The target was an RNA-binding protein from a Flavobacteriaceae bacterium.

Target sequence, possibly a single domain: MSKRKFDIQKLSEVITEFSNQKQINPGLYNVRISEIWKNTMGKNILAYTEKVSLKKDKLYVKIKSSALKEELRFGESKITKLLNENIGSNSIKQIVFY

Starting antibody Fv, numbered sequentially along each chain: VH: DVQLQESGPSLVKPSQTLSLTCSVTGDSFSRLFLSWIRKFPGNRLEYMGYVILEEDIFYNPSLKSRISITRDTSKNQYYLDLNSVTTEDTATYYCANTGGAYWGQGTLVTVSA VL: DIVLTQSPATLSVTPGNSVSLSCRASQSVGKNLHWYQQKSHESPRLLIKYASELQSGIPSRFSGSGSGTDFTLSINSVETEDFGMYFCQQRKSEPFTFGGGTKLEIK

Predicted complex (target, then binder):
Amino acid sequence: MSKRKFDIQKLSEVITEFSNQKQINPGLYNVRISEIWKNTMGKNILAYTEKVSLKKDKLYVKIKSSALKEELRFGESKITKLLNENIGSNSIKQIVFY
Amino acid sequence: DVQLQESGPSLVKPSQTLSLTCSVTGDSFSRLFLSWIRKFPGNRLEYMGYVILEEDIFYNPSLKSRISITRDTSKNQYYLDLNSVTTEDTATYYCANTGGAYWGQGTLVTVSA
Amino acid sequence: DIVLTQSPATLSVTPGNSVSLSCRASQSVGKNLHWYQQKSHESPRLLIKYASELQSGIPSRFSGSGSGTDFTLSINSVETEDFGMYFCQQRKSEPFTFGGGTKLEIK
Repeated sequence: MSKRKFDIQKLSEVITEFSNQKQINPGLYNVRISEIWKNTMGKNILAYTEKVSLKKDKLYVKIKSSALKEELRFGESKITKLLNENIGSNSIKQIVFY
Repeated sequence: DVQLQESGPSLVKPSQTLSLTCSVTGDSFSRLFLSWIRKFPGNRLEYMGYVILEEDIFYNPSLKSRISITRDTSKNQYYLDLNSVTTEDTATYYCANTGGAYWGQGTLVTVSA
Repeated sequence: DIVLTQSPATLSVTPGNSVSLSCRASQSVGKNLHWYQQKSHESPRLLIKYASELQSGIPSRFSGSGSGTDFTLSINSVETEDFGMYFCQQRKSEPFTFGGGTKLEIK
């Protein structure tokens, strides 16, 4: 089982890289956020994920299962924490499942 | 749809370990969002703990030194262990998804000398 | 721990009449308050999630309202299959807690 952690990389390096990509290359930034979602949530959640995009401080995630969506709503706070740990910053303040 | 079923002994002696299994069938994600709840005589419900995304575990502080929730990744099964039980642990034990929409049928465990 | 106080403990009603069940939280839970029904020898059944959202498959005679600390489950025109126990649950703050329940019984 893959540990969803970010402690093997320097936090300042990850934050700087992530922020620069967001400012300069919005399309590449969204690709990177999608990879963080995949690595954090795993293949069984990814199979039901249609779209992931970060707009400002809100992560928008389209989920094609209403049952999964309800479980993700339950765990939003924990998921937000895990995603931010893998990003290396508190970039996400809220997740919107639609 | 998701189906959950509890299994294990119906009678446990004081000081022993209560061990239960929750079997999960249905979709590929349901095993990632599982909780245990128990109902005491007198209709009091207690949330015991949950496991989210394979490794994110919460235990109710009232139980934290005695409770363990583990899983077998190959079998879609979750295990509840409650150590050092007393008669006050007599209850009906349920597994449920964390959203609360799907519950097992429950299994009554009696702790008696 | 957040304490949920349900009232009344028992509510007797004639089928066809409407009722309201109360759940009060010891501190704000926002909208993170959920209602379950449990009949004898059955598992809990989710009725209302997030204070006011009707769970799929639940009859529209059930409704929920409230926010913060005061919540109400309403049953419009009670049917005979509605008798049983009703529990509220908060999922705002761990450990998640349940109310003591309201027994709805035939008058």

All structures and effects described here were computed, and none was measured.

Annotation for heavy-chain D27S: predicted to be affinity-neutral. Asp27, in CDR-H1, had only grazed target Tyr48, and serine did the same, so the carboxylate probably contributed little. Neighboring heavy-chain Ser28 lost its backbone hydrogen bond to target Asn44 at no evident cost. The starting design remained the reference.

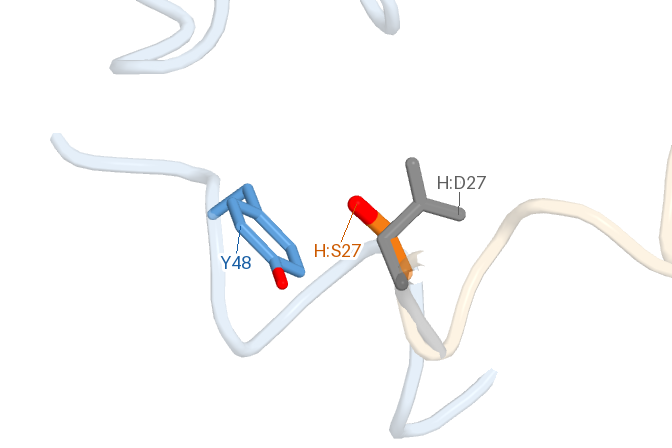
Heavy-chain D27S beside target Tyr48, with the old side chain in gray, the new one in orange and target residues in blue. Only one of the repeated predictions is pictured each time, with dashes for its possible hydrogen bonds; some don't hold up in repeat predictions, and the text doesn't count them.

Heavy-chain Y50I/N97H: a worse binder in the prediction. Position 50 had no steady contact with either side chain. Asn97, in CDR-H3, had packed against target Glu71 and hydrogen-bonded to it, whereas histidine hardly reached it. The pose shifted, and heavy-chain Phe33 left target Ile45 and Leu68 for Gly75 and Ile79. The bulkier ring may have suited Glu71 less well than the amide, although the two changes were not separated.

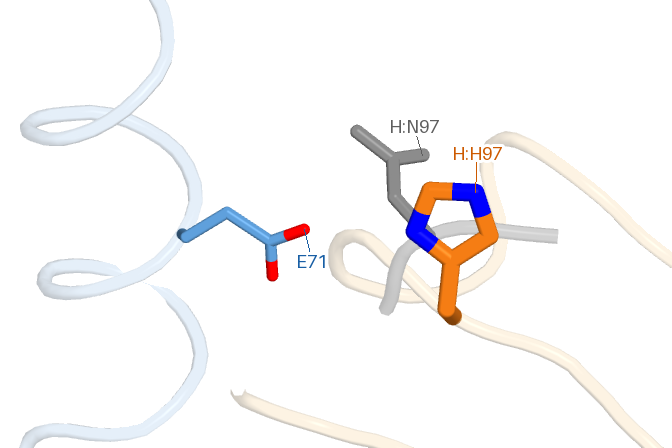
Heavy-chain N97H with target Glu71.

The entry for heavy-chain L53I/E55G was computed as unfavorable for binding. In CDR-H2, isoleucine kept the packing of Leu53 on target Met41 and added Leu82, while position 55 stayed out of steady contact. Heavy-chain Ile52 came off target Phe74, and the backbones of heavy-chain Ser28 and Thr98 lost their hydrogen bonds to target Asn44 and Glu71. Either the altered branching or a more flexible glycine could have disturbed the loop.

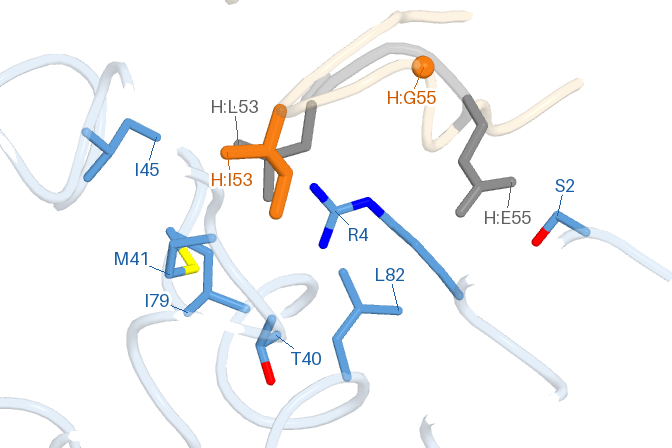
Heavy-chain L53I/E55G near target Met41, Ile45, Ile79 and Leu82.

Heavy-chain F29Y/L53M was annotated as affinity-reducing in the model. Phe29, in CDR-H1, had lain against target Tyr48, Ala67 and Leu68, and tyrosine gave up Ala67. Met53 kept target Met41 and also reached Ile45. A hydroxyl may have been awkward on the largely nonpolar patch under position 29, but the flexible methionine could equally have been responsible.

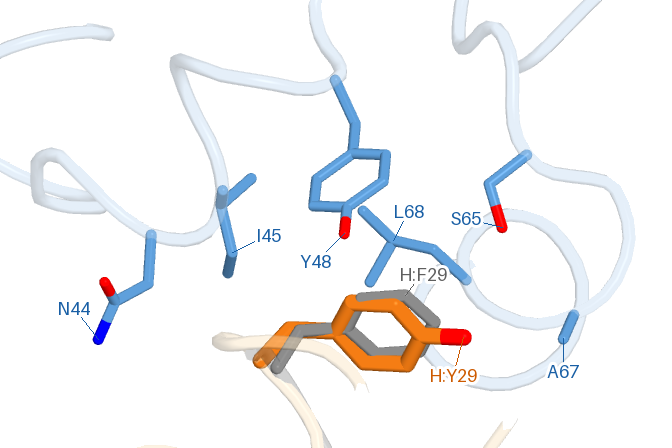
Heavy-chain F29Y with target Tyr48, Ala67 and Leu68.

Heavy-chain L53I alone: a weaker predicted binder. Isoleucine packed on target Met41 and Ile79, and light-chain Tyr50 gained hydrogen bonds to the backbone of target Arg73 and Phe74. However, heavy-chain Ile52 again left Phe74, and heavy-chain Ser28 lost its bond to target Asn44. This change was therefore detrimental without E55G, which suggested that the shape of leucine mattered beyond its hydrophobicity.

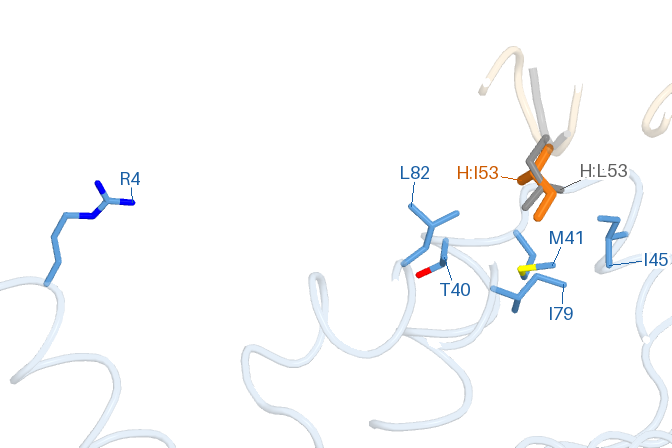
Heavy-chain L53I near target Met41, Ile45 and Ile79.

For heavy-chain D56S with light-chain Y50F, the computed effect on binding was favorable. Asp56 had packed on target Lys78, while serine only brushed Lys78 and Leu82. In CDR-L2, Tyr50 had rested on target Arg73, and phenylalanine covered Phe74 as well. Light-chain His34 also joined Phe74, while heavy-chain Ile52 moved from there to Lys78 and heavy-chain Thr98 lost a hydrogen bond to target Glu71. Better enclosure of the target's aromatic ring was a plausible reason, though neither change was isolated. This mutant became the reference.

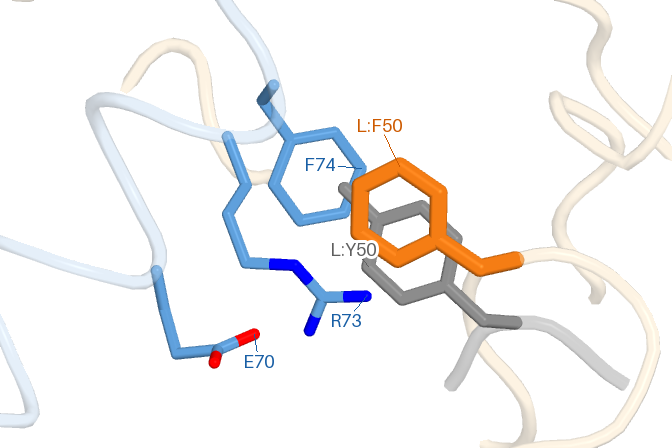
Light-chain Y50F with target Glu70, Arg73 and Phe74.

Annotation for heavy-chain E55R with light-chain H34F: affinity-neutral, as modelled. Glu55 had made no steady contact, and arginine reached the backbone of target Thr40 with a hydrogen bond. In CDR-L1, phenylalanine packed on target Phe74 just as His34 had. Heavy-chain Ser28 also regained its hold on target Asn44. The added contacts brought no clear benefit, perhaps because exposed hydrogen bonds compete with water, and the reference was kept.

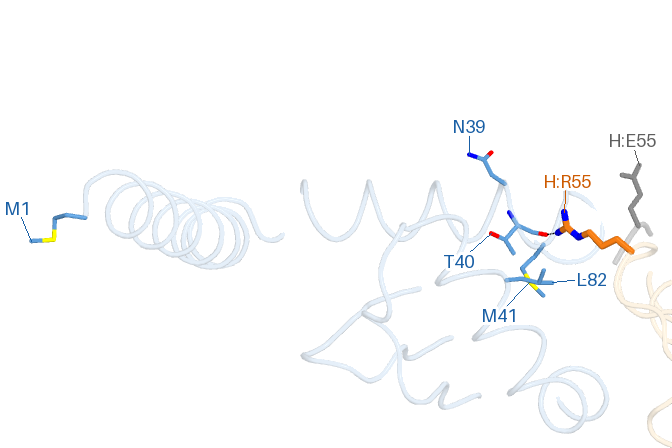
Heavy-chain E55R near target Asn39, Thr40 and Met41.

Heavy-chain E55M/G99W: predicted to bind less well. Methionine, like Glu55, found no steady partner. Gly99, in CDR-H3, had hydrogen-bonded through its backbone to target Glu71, and tryptophan replaced that bond with packing on Phe74 and Gly75. The trade at position 99 seemed the likelier cause, since a large side chain could keep the backbone from approaching the carboxylate.

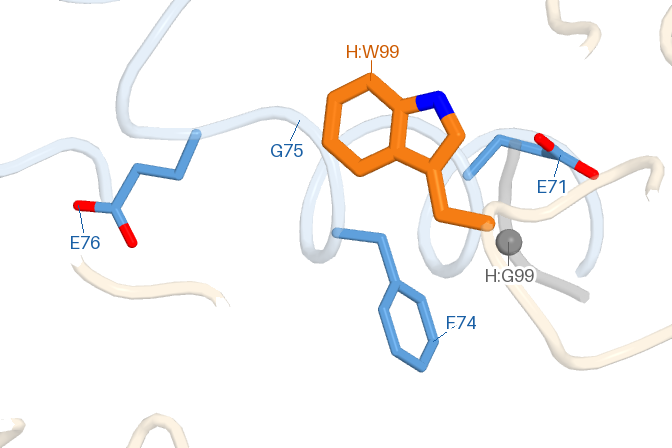
Heavy-chain G99W with target Glu71, Phe74 and Gly75.

The entry for light-chain R91Q/F96Y was favorable for predicted binding. In CDR-L3, Arg91 had packed on target Phe74, while glutamine only skimmed Phe74 and Ser77. Phe96 had no steady contact in the reference, and tyrosine just reached target Lys78. The gains lay elsewhere: the light-chain Lys92 backbone bonded to target Ser77, light-chain Lys49 packed on Glu70, and heavy-chain Thr98 recovered its bond to Glu71. Removing a positive charge near target Arg73 and Lys78 may have helped. Both changes were carried forward in the new reference.

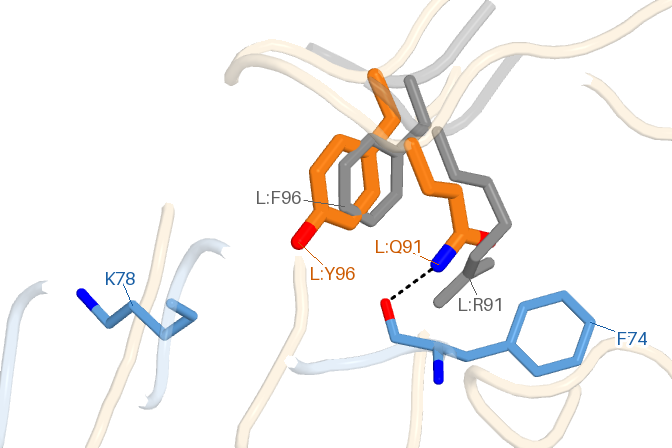
Light-chain R91Q/F96Y with target Phe74 and Lys78.

Heavy-chain E54R with light-chain E53Q was predicted to be affinity-reducing. Position 54 stayed peripheral, grazing target Gly42 instead of Asn44. Light-chain Glu53 had formed a salt bridge with target Arg73, whereas glutamine made no steady contact, and heavy-chain Thr98 lost its bond to target Glu71. Both changes made the antibody more positive against a lysine-rich target, but the cost could not be assigned to the salt bridge alone.

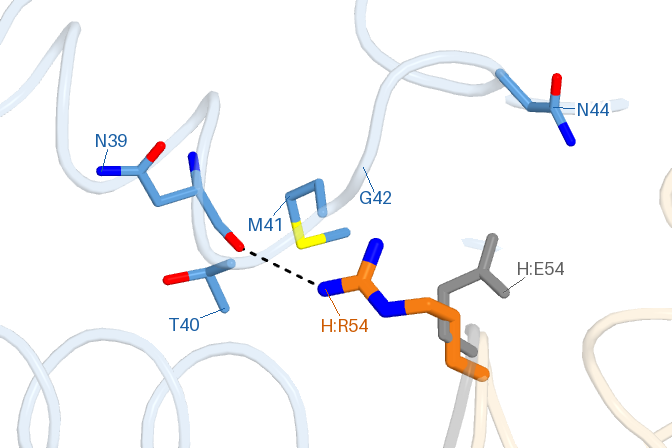
Heavy-chain E54R near target Gly42 and Asn44.

Heavy-chain L32F/F33Y: a poorer binder by computation. Leu32 had lightly touched target Asn44 and Ile45, and phenylalanine lost even that. Phe33 had been nested among target Ile45, Leu68, Glu71 and Leu72, but tyrosine kept only a glancing contact with Glu71. Heavy-chain Thr98 also lost its bond to that glutamate. The enlarged pair apparently no longer fitted the hydrophobic surface between the target helices.

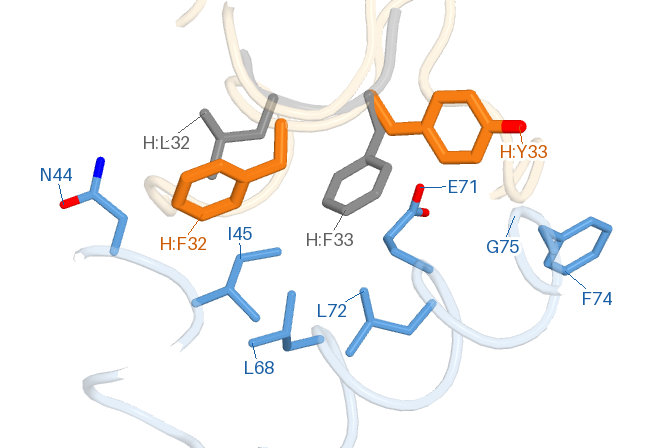
Heavy-chain L32F/F33Y with target Ile45, Leu68, Glu71 and Leu72.

For heavy-chain F29L with light-chain F50L, the modelled effect on binding was unfavorable. Phe29 had spanned target Tyr48, Ser65, Ala67 and Leu68, and leucine reached only Tyr48. Light-chain Leu50 kept target Arg73 but released Phe74. Light-chain Asn32 gained a hydrogen bond to the Phe74 backbone, while heavy-chain Ile52 left target Lys78. At both sites, leucine probably offered too little surface to replace a flat ring.

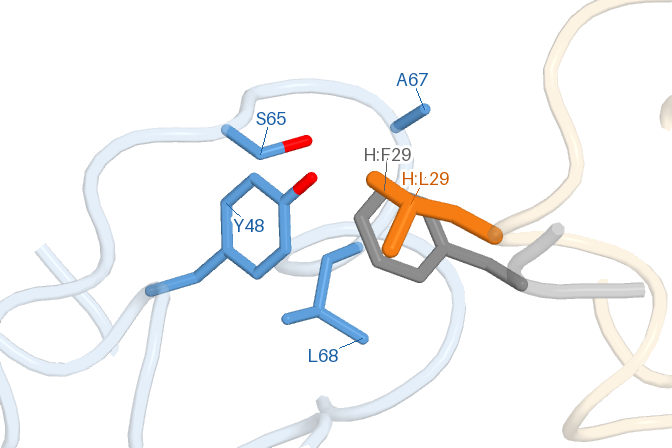
Heavy-chain F29L with target Tyr48, Ser65, Ala67 and Leu68.

Annotation for heavy-chain F33N: expected to be affinity-reducing. Asparagine barely met target Glu71 and abandoned the packing of Phe33 on Ile45, Leu68 and Leu72. Heavy-chain Leu53 also lost target Ile45, and heavy-chain Thr98 its bond to Glu71. As a single change, this was direct support for the importance of Phe33, most likely because a small polar amide could not cover those aliphatic side chains.

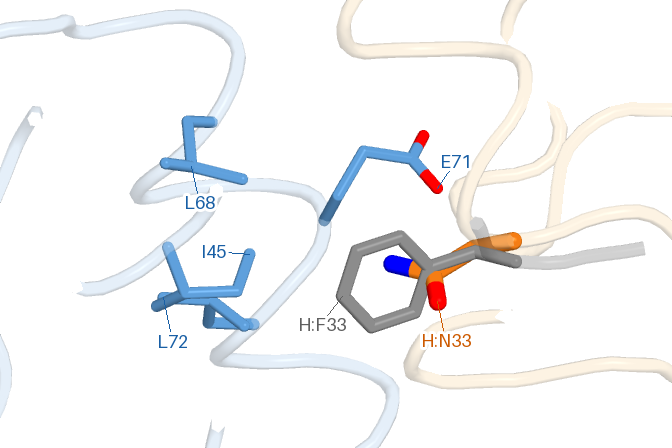
Heavy-chain F33N with target Ile45, Leu68, Glu71 and Leu72.

Heavy-chain N97H with light-chain H34F: a worse binder in the model. His97 packed on target Glu71 without the hydrogen bond of Asn97, and light-chain Phe34 stayed on target Phe74. Heavy-chain Phe33 lost target Ile45, Leu68 and Glu71, while heavy-chain Leu32 moved onto Glu71 and Leu72. H34F had been tolerated in another pairing, and both N97H mutants displaced Phe33, so histidine at position 97 was the stronger suspect.

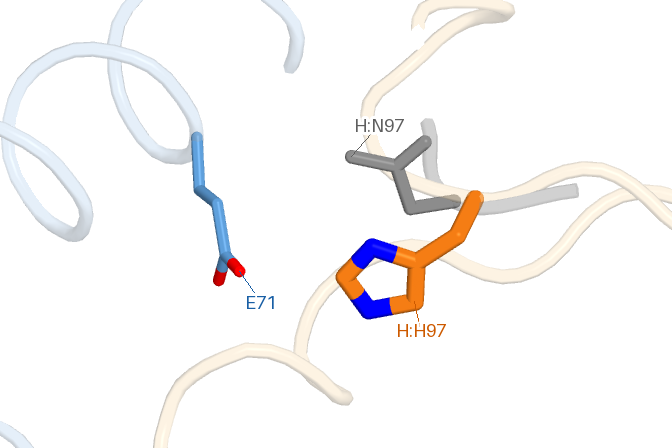
Heavy-chain N97H and target Glu71.

The entry for heavy-chain F29W with light-chain E53F was neutral for predicted binding. Tryptophan kept target Tyr48, Ala67 and Leu68 and exchanged Ser65 for Glu71. Light-chain Phe53 made no steady contact, so the salt bridge to target Arg73 disappeared, among mixed gains and losses elsewhere. Either that bridge was dispensable or the larger ring at position 29 offset its loss. The reference stayed as it was.

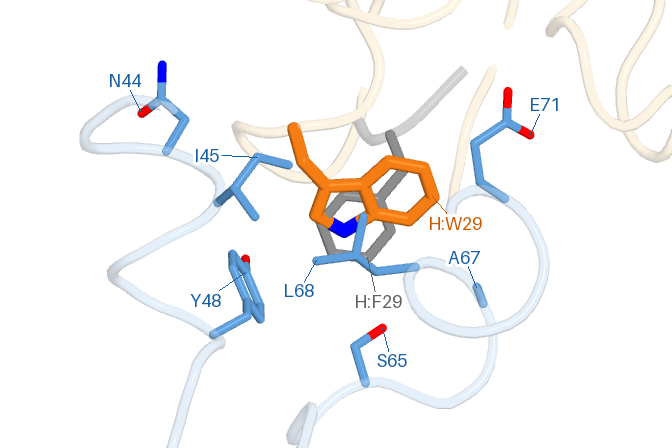
Heavy-chain F29W with target Tyr48, Ala67, Leu68 and Glu71.

Heavy-chain Y50E with light-chain H34Y was annotated as reducing the predicted affinity. Heavy-chain Tyr50 had only brushed target Lys78, and glutamate formed a salt bridge with it. Light-chain Tyr34 packed on target Phe74 as histidine had. Meanwhile, heavy-chain Phe33 slid from target Ile45 and Leu68 toward Gly75, and heavy-chain Phe29 traded target Ser65 for Glu71. The new charge pair apparently did not compensate for the disturbed hydrophobic packing.

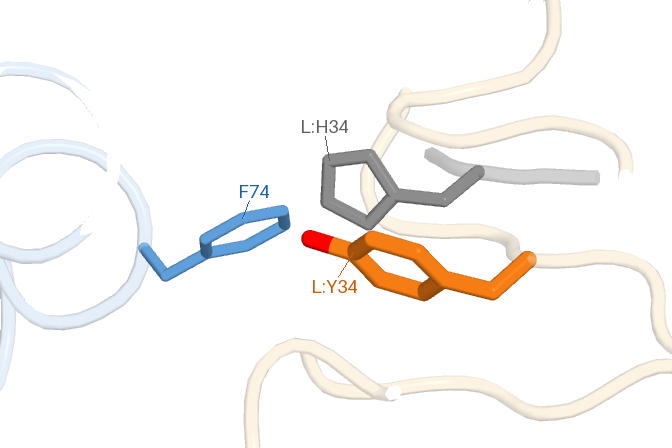
Light-chain H34Y with target Phe74.

Heavy-chain T98F: a better predicted binder. Thr98, in CDR-H3, had hydrogen-bonded to target Glu71, and phenylalanine instead packed on Phe74 and Gly75. Light-chain Tyr96 gained a hydrogen bond to target Lys78, while light-chain Lys49 lost its packing on Glu70 and light-chain Lys92 its bond to Ser77. Glycine leaves a helix face open, so the ring probably found room to lie beside Phe74, while heavy-chain Asn97 and Gly99 still served Glu71. This single change was kept in the new reference.

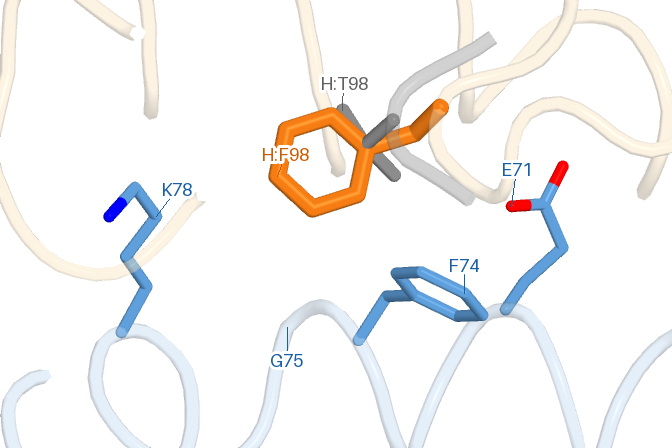
Heavy-chain T98F with target Glu71, Phe74, Gly75 and Lys78.

For heavy-chain F33Y/G99T, the computed effect on binding was unfavorable. Tyr33 kept target Glu71 and Leu72 but exchanged Ile45 for Leu68. Thr99 packed on target Glu70, Glu71 and Phe74, at the price of the backbone hydrogen bond that glycine had made to Glu71. Heavy-chain Asn97 lost its packing on Glu71, and heavy-chain Tyr50 came off target Lys78. As with tryptophan, a side chain at position 99 seemed to obstruct the backbone bond, though the hydroxyl at position 33 may have shared the cost.

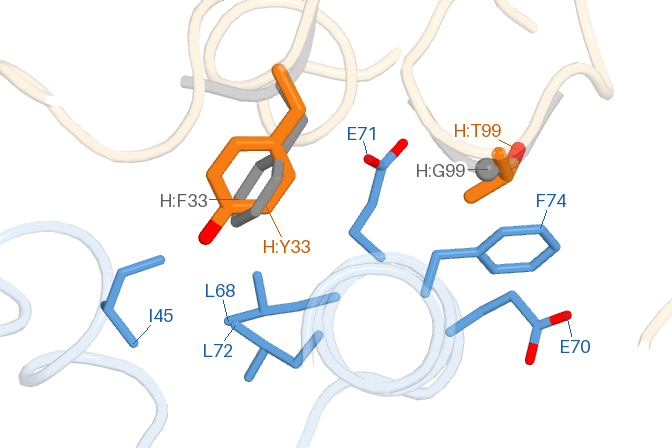
Heavy-chain F33Y/G99T with target Ile45, Leu68, Glu70, Glu71, Leu72 and Phe74.

The best design overall carried heavy-chain D56S/T98F and light-chain Y50F/R91Q/F96Y. It was predicted to bind far better than the starting antibody, with a confidently modelled interface.

Final sequence: VH: DVQLQESGPSLVKPSQTLSLTCSVTGDSFSRLFLSWIRKFPGNRLEYMGYVILEESIFYNPSLKSRISITRDTSKNQYYLDLNSVTTEDTATYYCANFGGAYWGQGTLVTVSA VL: DIVLTQSPATLSVTPGNSVSLSCRASQSVGKNLHWYQQKSHESPRLLIKFASELQSGIPSRFSGSGSGTDFTLSINSVETEDFGMYFCQQQKSEPYTFGGGTKLEIK

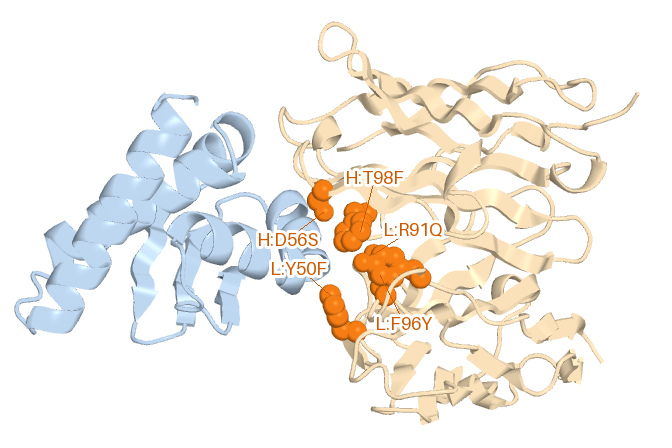
The whole final complex, with the target in pale blue, the antibody in pale orange and side chains that differ from the start as orange spheres.

For this target, the predictions favored aromatic cover of a mostly helical, hydrophobic surface. Heavy-chain Phe33 lay on target Ile45 and Leu72, and heavy-chain Phe29 on Tyr48, Ala67 and Leu68, where tryptophan was tolerated in one pairing. Leucine was preferred at heavy-chain position 53, against target Met41. Target Phe74 was best enclosed by rings, with heavy-chain Phe98 joining light-chain Phe50 and His34.

Among the polar contacts, the models favored the small amide of heavy-chain Asn97 and the unobstructed backbone of Gly99 for hydrogen bonding to target Glu71. Target Lys78 was met by light-chain Tyr96 and Glu94, with heavy-chain Tyr50 and Ile52 packed alongside. Light-chain Lys49 and Glu53 paired with target Glu70 and Arg73, although the need for Glu53 remained uncertain.

The predictions argued most directly against asparagine at heavy-chain position 33 and isoleucine at 53. On evidence from paired changes, they also disfavored tyrosine at heavy-chain position 33, histidine at 97, side chains at 99, and leucine in place of the rings at heavy-chain 29 and light-chain 50. Extra hydrogen bonds or salt bridges at the rim were no guarantee of a predicted gain, particularly when heavy-chain Phe33 was displaced.